# A nanobody on the helical face of a GntR family protein

The surface we are looking at belongs to a regulatory GntR family protein from Pedobacter. It is a patch of helices and connecting loops, where hydrophobic side chains sit among polar and charged ones.

Here is the target, possibly a single domain of the protein: MNNLDNEIESKREPELPIYRKLALSLATDIKAGMYKIGALIPSIGESSKLHGLSIPTIAAAYDLLKKHGIIGLNVSNRYAVKSKNLERFLAEELKMTRQARSQSK

And here is the starting nanobody: QVQLVESGGGLVQAGGSLRLSCAASGFTFSSYYMHWYRQAPGKEREWVAAISSNPDTTHYADSVKGRFTISRDNAKNTVYLQMNSLKPEDTAVYYCNVRIFGGTSYLEDYWGQGTQVTVSS

Co-folded model of the target and the binder:
């Protein structure tokens, strides 16, 4: 089933999945200084309420940030900021954008 | 439709105070973090402060910590920025911002038109 409207939207701007948009948003807050290294970020449950997103979606966003070393679990089993270095995360976002453009053609 | 309208800017002498307001509509205000950003001429927009939805948690940029206070009134759908001990380097257009994540049709960021703050020496 072909969707011309979907094809037009893909050509104008590739869309990131919601969990990647959330991860980018939180990474932006960390880089801006809203959370310092070692600071707790909201729990998955708290973030689900704050953003109106499902718990699996929040967990996927946090897992992405954890894989890039931006956040991690502390000794109290709470997520905390580990790094303000977004370089790898931004490179992965550019890779996803190129793949979306290639598929829309 | 999400709308954010800032007010309360103006001209003030260094050391003075201003209180900015941002009236919000078109979304469930009490469910979201609210942010203030500012942009000085020729500079990139920079984050200033944030407040959580149940307003227990506030965050400030180092450059404003101790001088600015963010607050919100969920009954009035309004976020505030109390700015004390103003400096010429605080001169900027101030924007309120909300990030809304819902269905696939939502925009990630919404911005008001901004309110000018000018601090004279």
């Amino acid at each position: 089933m072909n969707n011309l409207d979907n094809e037009i939207e893909s050509k104008r701007e590739p869309e990131l999945p919601i969990y990647r948009k959330l991860a980018l948003s939180l990474a932006t807050d960390i880089k801006a200084g809203m959370y310092k290294i070692g600071a707790l970020i909201p729990s998955i449950g708290e973030s689900s309420k704050l953003h109106g997103l499902s718990i699996p979606t929040i967990a996927a966003a946090y897992d992405l940030l954890k894989k890039h070393g931006i956040i991690g679990l502390n000794v109290s089993n709470r997520y905390a900021v580990k790094s303000k270095n977004l370089e790898r995360f931004l490179a992965e976002e550019l890779k996803m954008t190129r793949q979306a453009r290639s598929q829309s053609k | 439709q999400v709308q954010l309208v800032e007010s309360g800017g103006g001209l003030v002498q260094a050391g003075g105070s201003l209180r900015l307001s941002c009236a919000a509509s078109g979304f469930t205000f009490s469910s979201y973090y609210m942010h203030w950003y500012r942009q000085a001429p020729g500079k990139e927009r920079e984050w200033v402060a944030a407040i959580s939805s149940n307003p227990d948690t506030t965050h400030y940029a180092d450059s404003v910590k101790g001088r600015f206070t963010i607050s919100r009134d969920n009954a009035k759908n309004t976020v505030y920025l109390q700015m004390n001990s103003l400096k010429p380097e605080d001169t900027a257009v101030y924007y309120c911002n909300v990030r809304i994540f819902g269905g696939t049709s939502y925009l990630e960021d919404y911005w008001g038109q901004g309110t000018q703050v000018t601090v004279s020496s």

Every complex I describe was modelled, and every binding outcome was predicted from those models, not measured. Numbering runs sequentially along each chain, without an antibody scheme.

At the start, the binder's Tyr33, Trp47, Ala50 and His59 gathered around the target's Met34, and its Asp62 paired with target Lys36. From CDR3, Arg99 and Phe101 reached the helix carrying target Ser25. Each variant was made from the best design so far, the working design, and compared with it.

## CDR3 and CDR2 against the helices

We begin with R99Y. In CDR3, Arg99 made a hydrogen bond to the target's Ser25 and a salt bridge to its Asp29. The variant was predicted to bind far less avidly than the working design. It could not be placed reliably on the target. Tyrosine has no positive charge, so I suspect the missing salt bridge mattered.

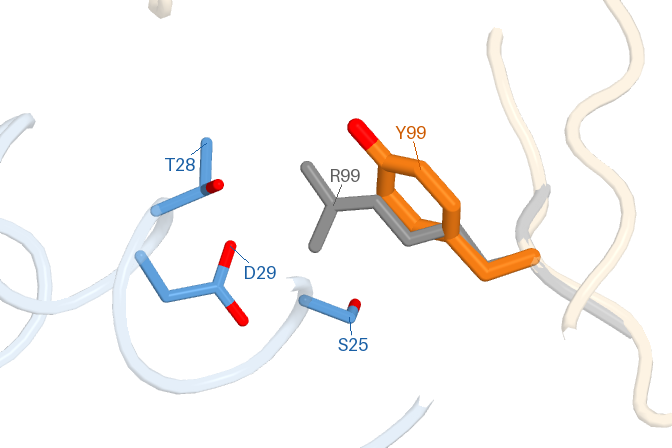
R99Y is laid onto the earlier pose, with the old side chain gray, the new one orange, and target Ser25, Thr28 and Asp29 blue. The close-ups each come from a single predicted structure, whose polar contacts are dashed; a bond that most other predictions lack is treated as absent in the text.

S53T changed a CDR2 serine that grazed the target's Leu50. For this variant, the modelled interface bound worse. No dependable arrangement emerged, so crowding by threonine's extra methyl group is only a guess.

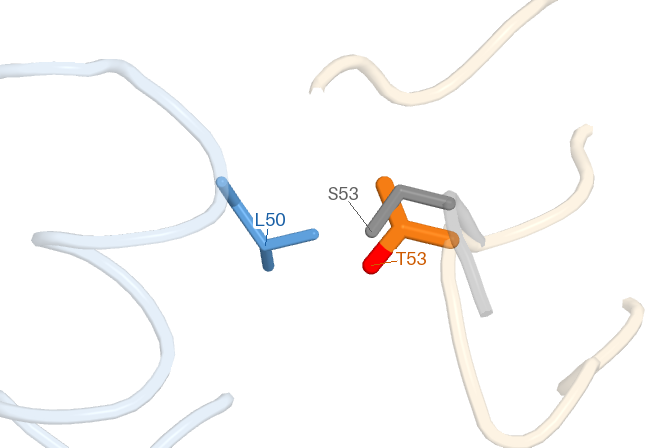
S53T is overlaid on the earlier pose beside target Leu50.

T104S removed a methyl group from CDR3's Thr104, which had no lasting contact with the target. It yielded a binder expected to grip more firmly, and this became the working design. Ser104 only brushed target Glu15, which hardly explains the gain. Perhaps an unbranched residue let the loop settle more easily.

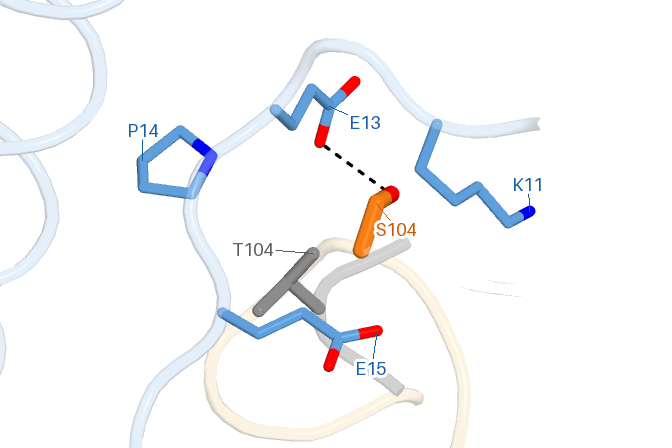
T104S appears in the new pose near target Lys11, Glu13, Pro14 and Glu15.

G102T and Y106S came together in CDR3, where Gly102 had no regular partner and Tyr106 lightly touched the target's Lys21 and Thr97. Computed against the working design, the outcome was about flat for binding, and neither change was kept. Thr102 rested against target Leu53, while Ser106 skimmed target Glu15 and Arg101. The new contacts may have offset the cost of replacing the old residues.

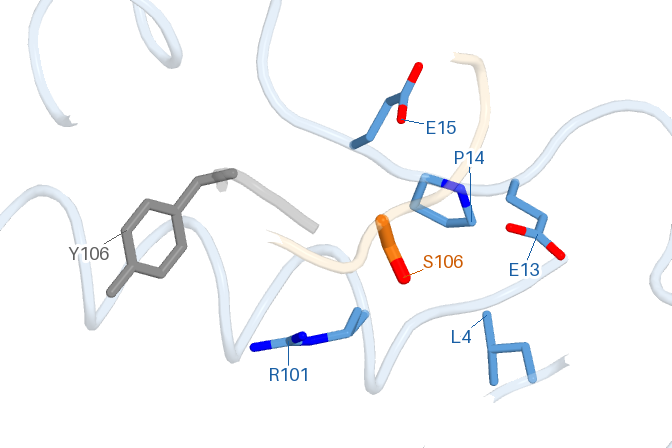
Y106S, from the paired variant, is shown with target Leu4, Glu13, Pro14, Glu15 and Arg101.

Then G102T was tried alone, on the same unengaged glycine. As I read the prediction, it was a large loss for binding. The binder shifted, Thr102 found no stable partner, and the binder's Phe101 lost its contact with target Ser25. The loop may have needed glycine's flexibility while the bulky Tyr106 was present.

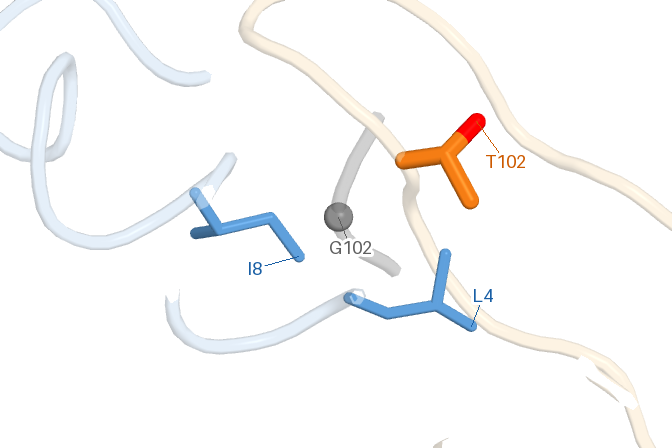
G102T appears in the new pose with target Leu4 and Ile8.

In CDR2, S52R and S53W enlarged two serines. Ser52 had brushed the target's Leu50, and in this working design Ser53 hydrogen-bonded to that leucine's backbone. Introducing both brought a steep decline in predicted binding. The complex had no trustworthy geometry. Two bulky residues probably did not fit there, though I cannot divide the blame.

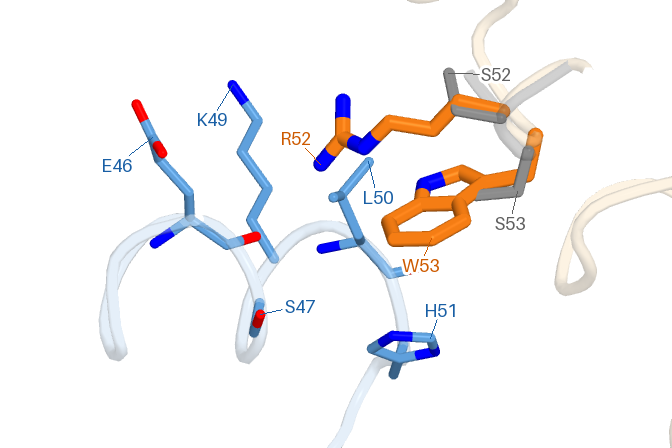
S52R and S53W are overlaid on the earlier pose near target Glu46, Ser47, Lys49, Leu50 and His51.

## Around the target's Leu50 and Lys21

T57L replaced a CDR2 threonine that made no consistent contact with the target. This variant was expected to bind much less avidly than the working design. Leu57 found no partner either, and the binder's Ser53 lost its hydrogen bond to the backbone of target Leu50. In this setting, leucine may have disturbed the loop while offering nothing in return.

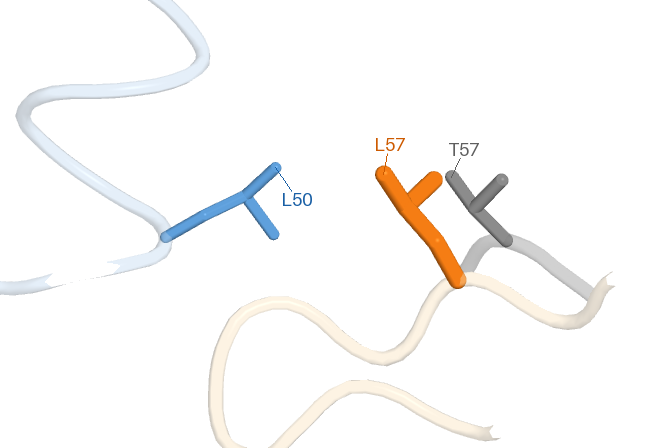
T57L is shown beside target Leu50.

Y106S on its own removed the CDR3 ring that grazed the target's Lys21 and Thr97. Here the interface was computed to bind worse. Ser106 held no steady contact, which suggests that even a lightly engaged tyrosine contributed something in this version of the loop.

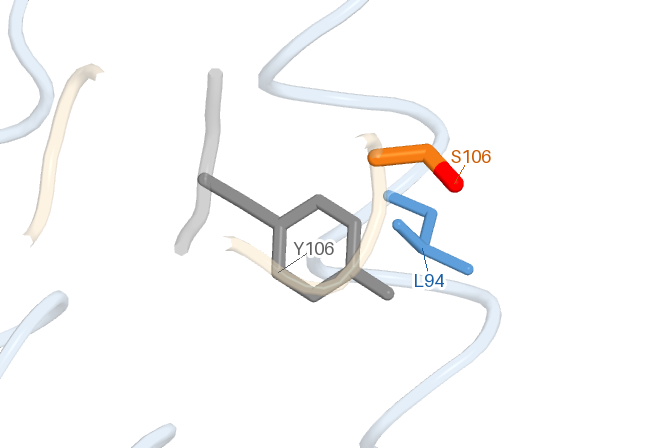
Y106S appears in the new pose with target Leu94.

Next door, L107R replaced a leucine that lay against the target's Lys21. It produced a binder predicted to grip far less firmly than the working design. No convincing placement was found. Leucine can nestle along the hydrocarbon stem of a lysine, whereas arginine probably brought two positive charges too close.

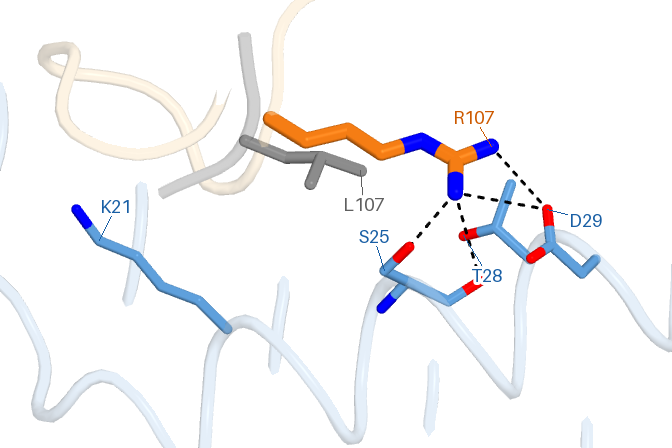
L107R is shown with target Lys21, Ser25, Thr28 and Asp29.

Y33W and Y106I altered two loops at once. CDR1's Tyr33 leaned on the target's Met34, and CDR3's Tyr106 made its glancing contacts with target Lys21 and Thr97. Against the working design, the computed outcome was strongly negative for binding. The model left the new contacts uncertain. Tryptophan may have crowded the methionine, or branched isoleucine may have strained CDR3, but neither was tested alone.

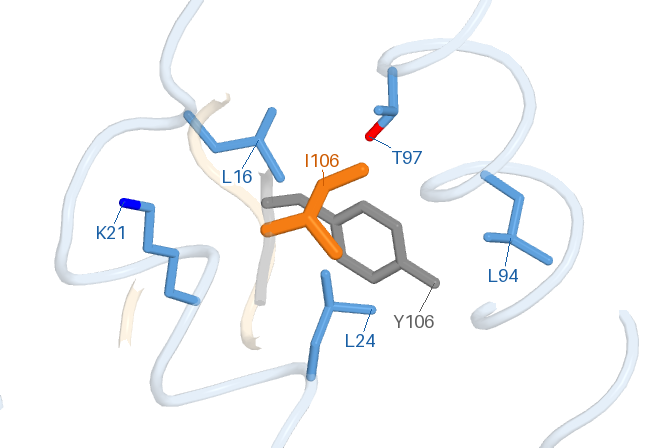
Y106I is overlaid on the earlier pose near target Leu16, Lys21, Leu24, Leu94 and Thr97.

N54D put a negative charge on a CDR2 residue that just reached the target's Leu50. The way I see it, this was a major predicted loss. The binder took up no well-defined position. Because aspartate and asparagine are so alike in size, I would look to charge, or to the lost hydrogen-bond donor, for the cause.

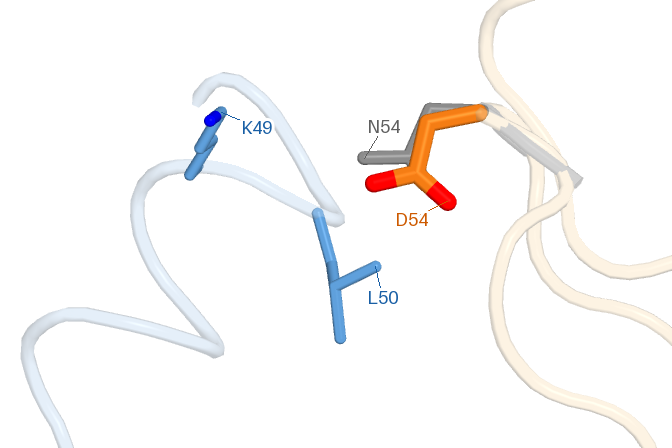
N54D is overlaid on the earlier pose beside target Lys49 and Leu50.

T57L then returned alongside D109E, which lengthened an acidic CDR3 side chain by one carbon. Neither Thr57 nor Asp109 had a regular partner on the target. Together they gave an improvement in predicted binding, and both joined T104S in the working design.

The binder shifted. Its Leu57 now lay against target Leu50, its Glu109 grazed target Thr97, and its Tyr33 gained a contact with target His51. Since T57L alone had fared so badly, I infer that the longer acid favored a new seating in which leucine could be accommodated.

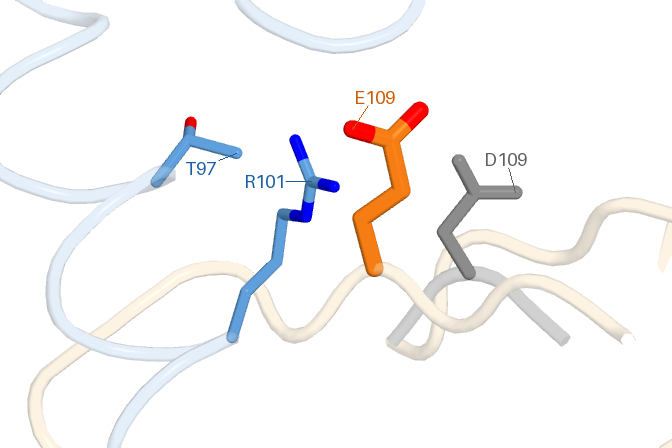
D109E is shown with target Thr97 and Arg101.

L107E changed a CDR3 leucine that by now sat among the target's Lys21, Leu24, Ser25 and Thr97. The variant was predicted to bind less avidly than the working design. Glu107 kept none of those contacts, and the binder moved, losing hydrogen bonds from its Ser53 to target Leu50 and from its Ser104 backbone to target Lys21. With both charges disfavored, this position probably depended on hydrophobic contact.

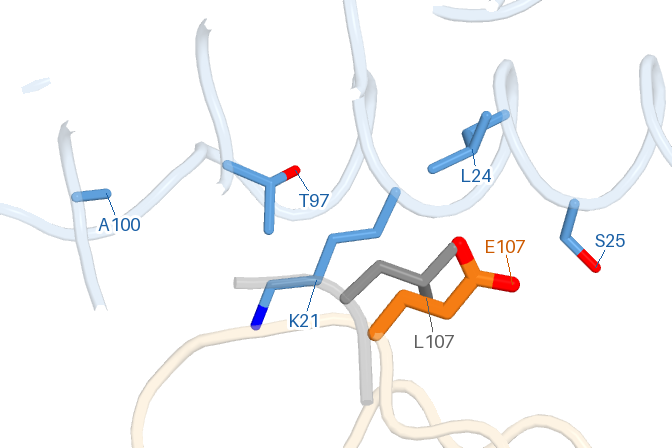
L107E is shown with target Lys21, Leu24, Ser25, Thr97 and Ala100.

## The target's Met34 loop and the helices beside it

H35P changed a CDR1 histidine in faint contact with the target's Asp29 and Met34. For this variant, the interface was modelled as binding far worse. No reliable complex emerged. Proline restricts the backbone and lacks an amide hydrogen, so it may have distorted the strand supporting the binding face.

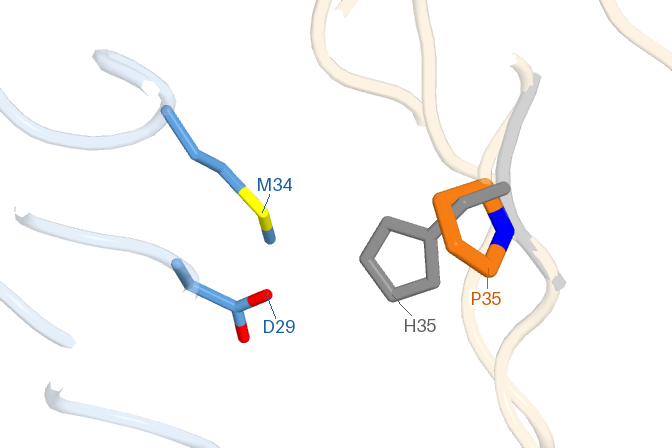
H35P is overlaid on the earlier pose near target Asp29 and Met34.

S53G and Y106S trimmed CDR2 and CDR3. Ser53 had bonded to the backbone of target Leu50, and Tyr106 now rested on the target's Met96, Ala100 and Gln103. The pair yielded a binder expected to grip about as firmly, and it was not carried forward. Gly53 made no persistent contact, while Ser106 settled against target Thr97. Either the old contacts were dispensable here, or the two changes compensated for each other.

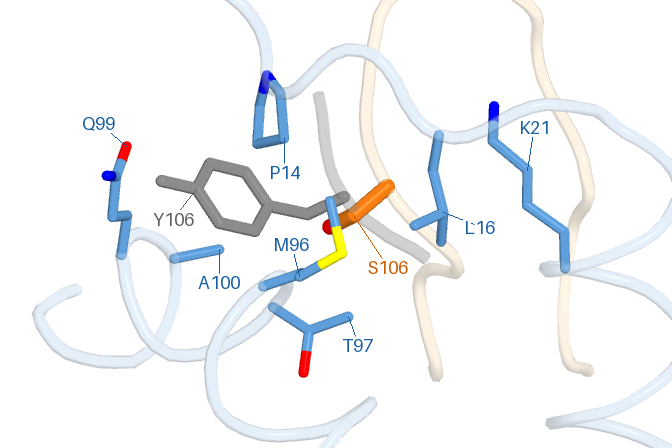
Y106S is shown with target residues including Lys21, Met96, Thr97 and Ala100.

L57T restored the original CDR2 threonine in place of the leucine touching target Leu50. Computed against the working design, the result was essentially flat, and Leu57 stayed. Thr57 had no steady contact, so the meeting of the two leucines apparently added little. That points to D109E as the main source of the earlier joint gain.

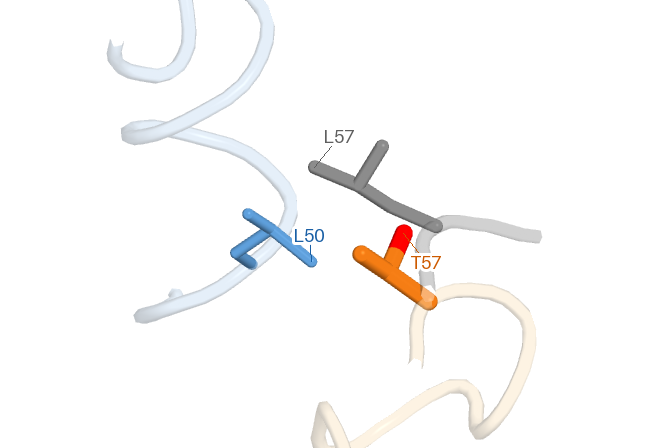
L57T is shown beside target Leu50.

R99Q and S104N both fell in CDR3. Arg99 lay along the target's Ser25 and Thr28, hydrogen-bonded to that serine's side chain and backbone, and formed a salt bridge with target Asp29. The backbone of Ser104 bonded to target Lys21. To my eye, the prediction was a heavy loss for binding. The new contacts could not be established. Losing arginine's charge would fit the R99Y result, although S104N may have contributed.

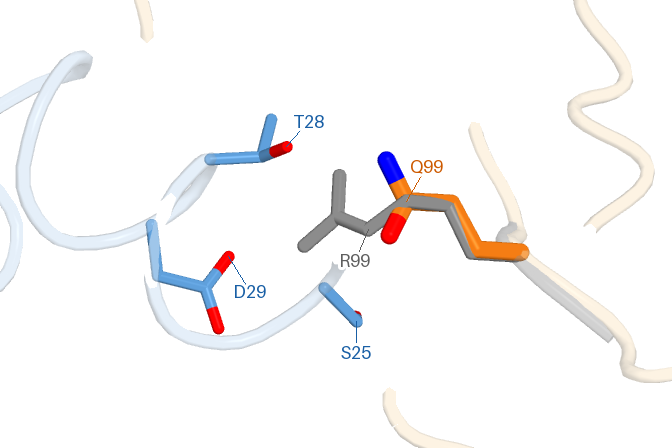
R99Q is overlaid on the earlier pose near target Ser25, Thr28 and Asp29.

A50D replaced the small CDR2 alanine tucked against the target's Met34. Introducing it brought a sharp decline in predicted binding. The model gave no credible placement. Aspartate probably forced a larger, charged group into a snug hydrophobic spot, where shedding its water would be costly.

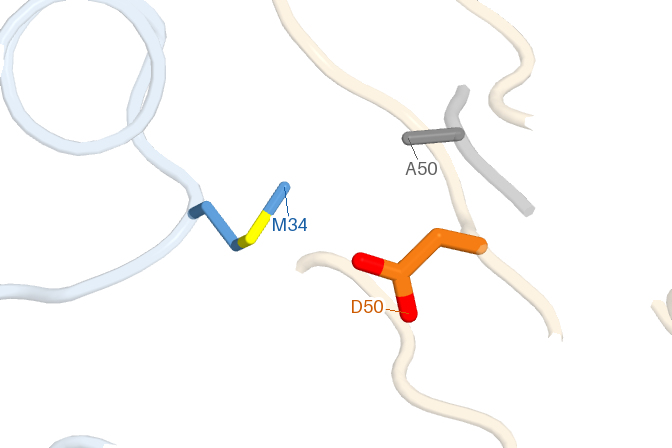
A50D is overlaid on the earlier design's site beside target Met34.

## The interface as a whole

The best design overall carried T57L, T104S and D109E. It was predicted to bind far better than the starting nanobody, with moderate confidence in the modelled interface.

Here is its sequence: QVQLVESGGGLVQAGGSLRLSCAASGFTFSSYYMHWYRQAPGKEREWVAAISSNPDLTHYADSVKGRFTISRDNAKNTVYLQMNSLKPEDTAVYYCNVRIFGGSSYLEEYWGQGTQVTVSS

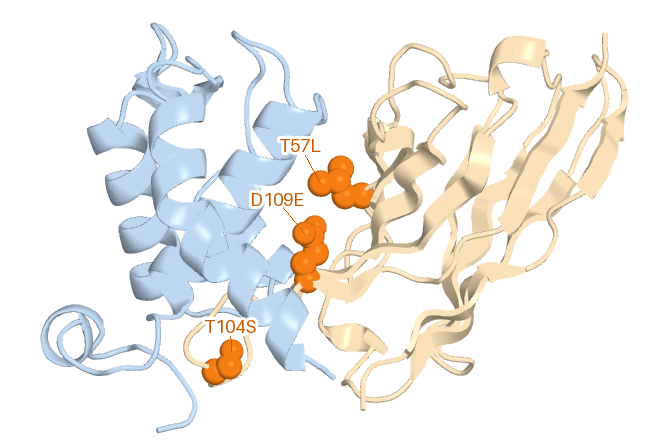
The whole final complex shows the target in pale blue and the binder in pale orange, with T57L, T104S and D109E as orange spheres.

So what does this target want from a binder? The predictions favored an uncharged, largely aromatic cradle for its Met34, built from the binder's Tyr33, Trp47, His59 and small Ala50, with Asp62 pairing with target Lys36 nearby. They favored arginine at binder position 99, facing target Ser25 and Asp29. Around target Lys21, the best model used the binder's hydrophobic Phe101 and Leu107, along with backbone hydrogen bonds from Gly102 and Ser104. Binder positions 47, 59, 62 and 101 were never varied, so their roles rest on modelled contacts alone.

Near target Leu50, the predictions favored small, neutral residues at binder positions 52 to 54. In CDR3 they preferred serine at 104 and glutamate at 109, subtle changes that may have acted through the seating of the loop. The effects of changes at binder positions 57, 102 and 106 depended on what accompanied them, so those are best judged in combination.

The predictions argued against charge at binder positions 50, 54 and 107, added bulk at 52 and 53, proline at 35, and giving up Arg99.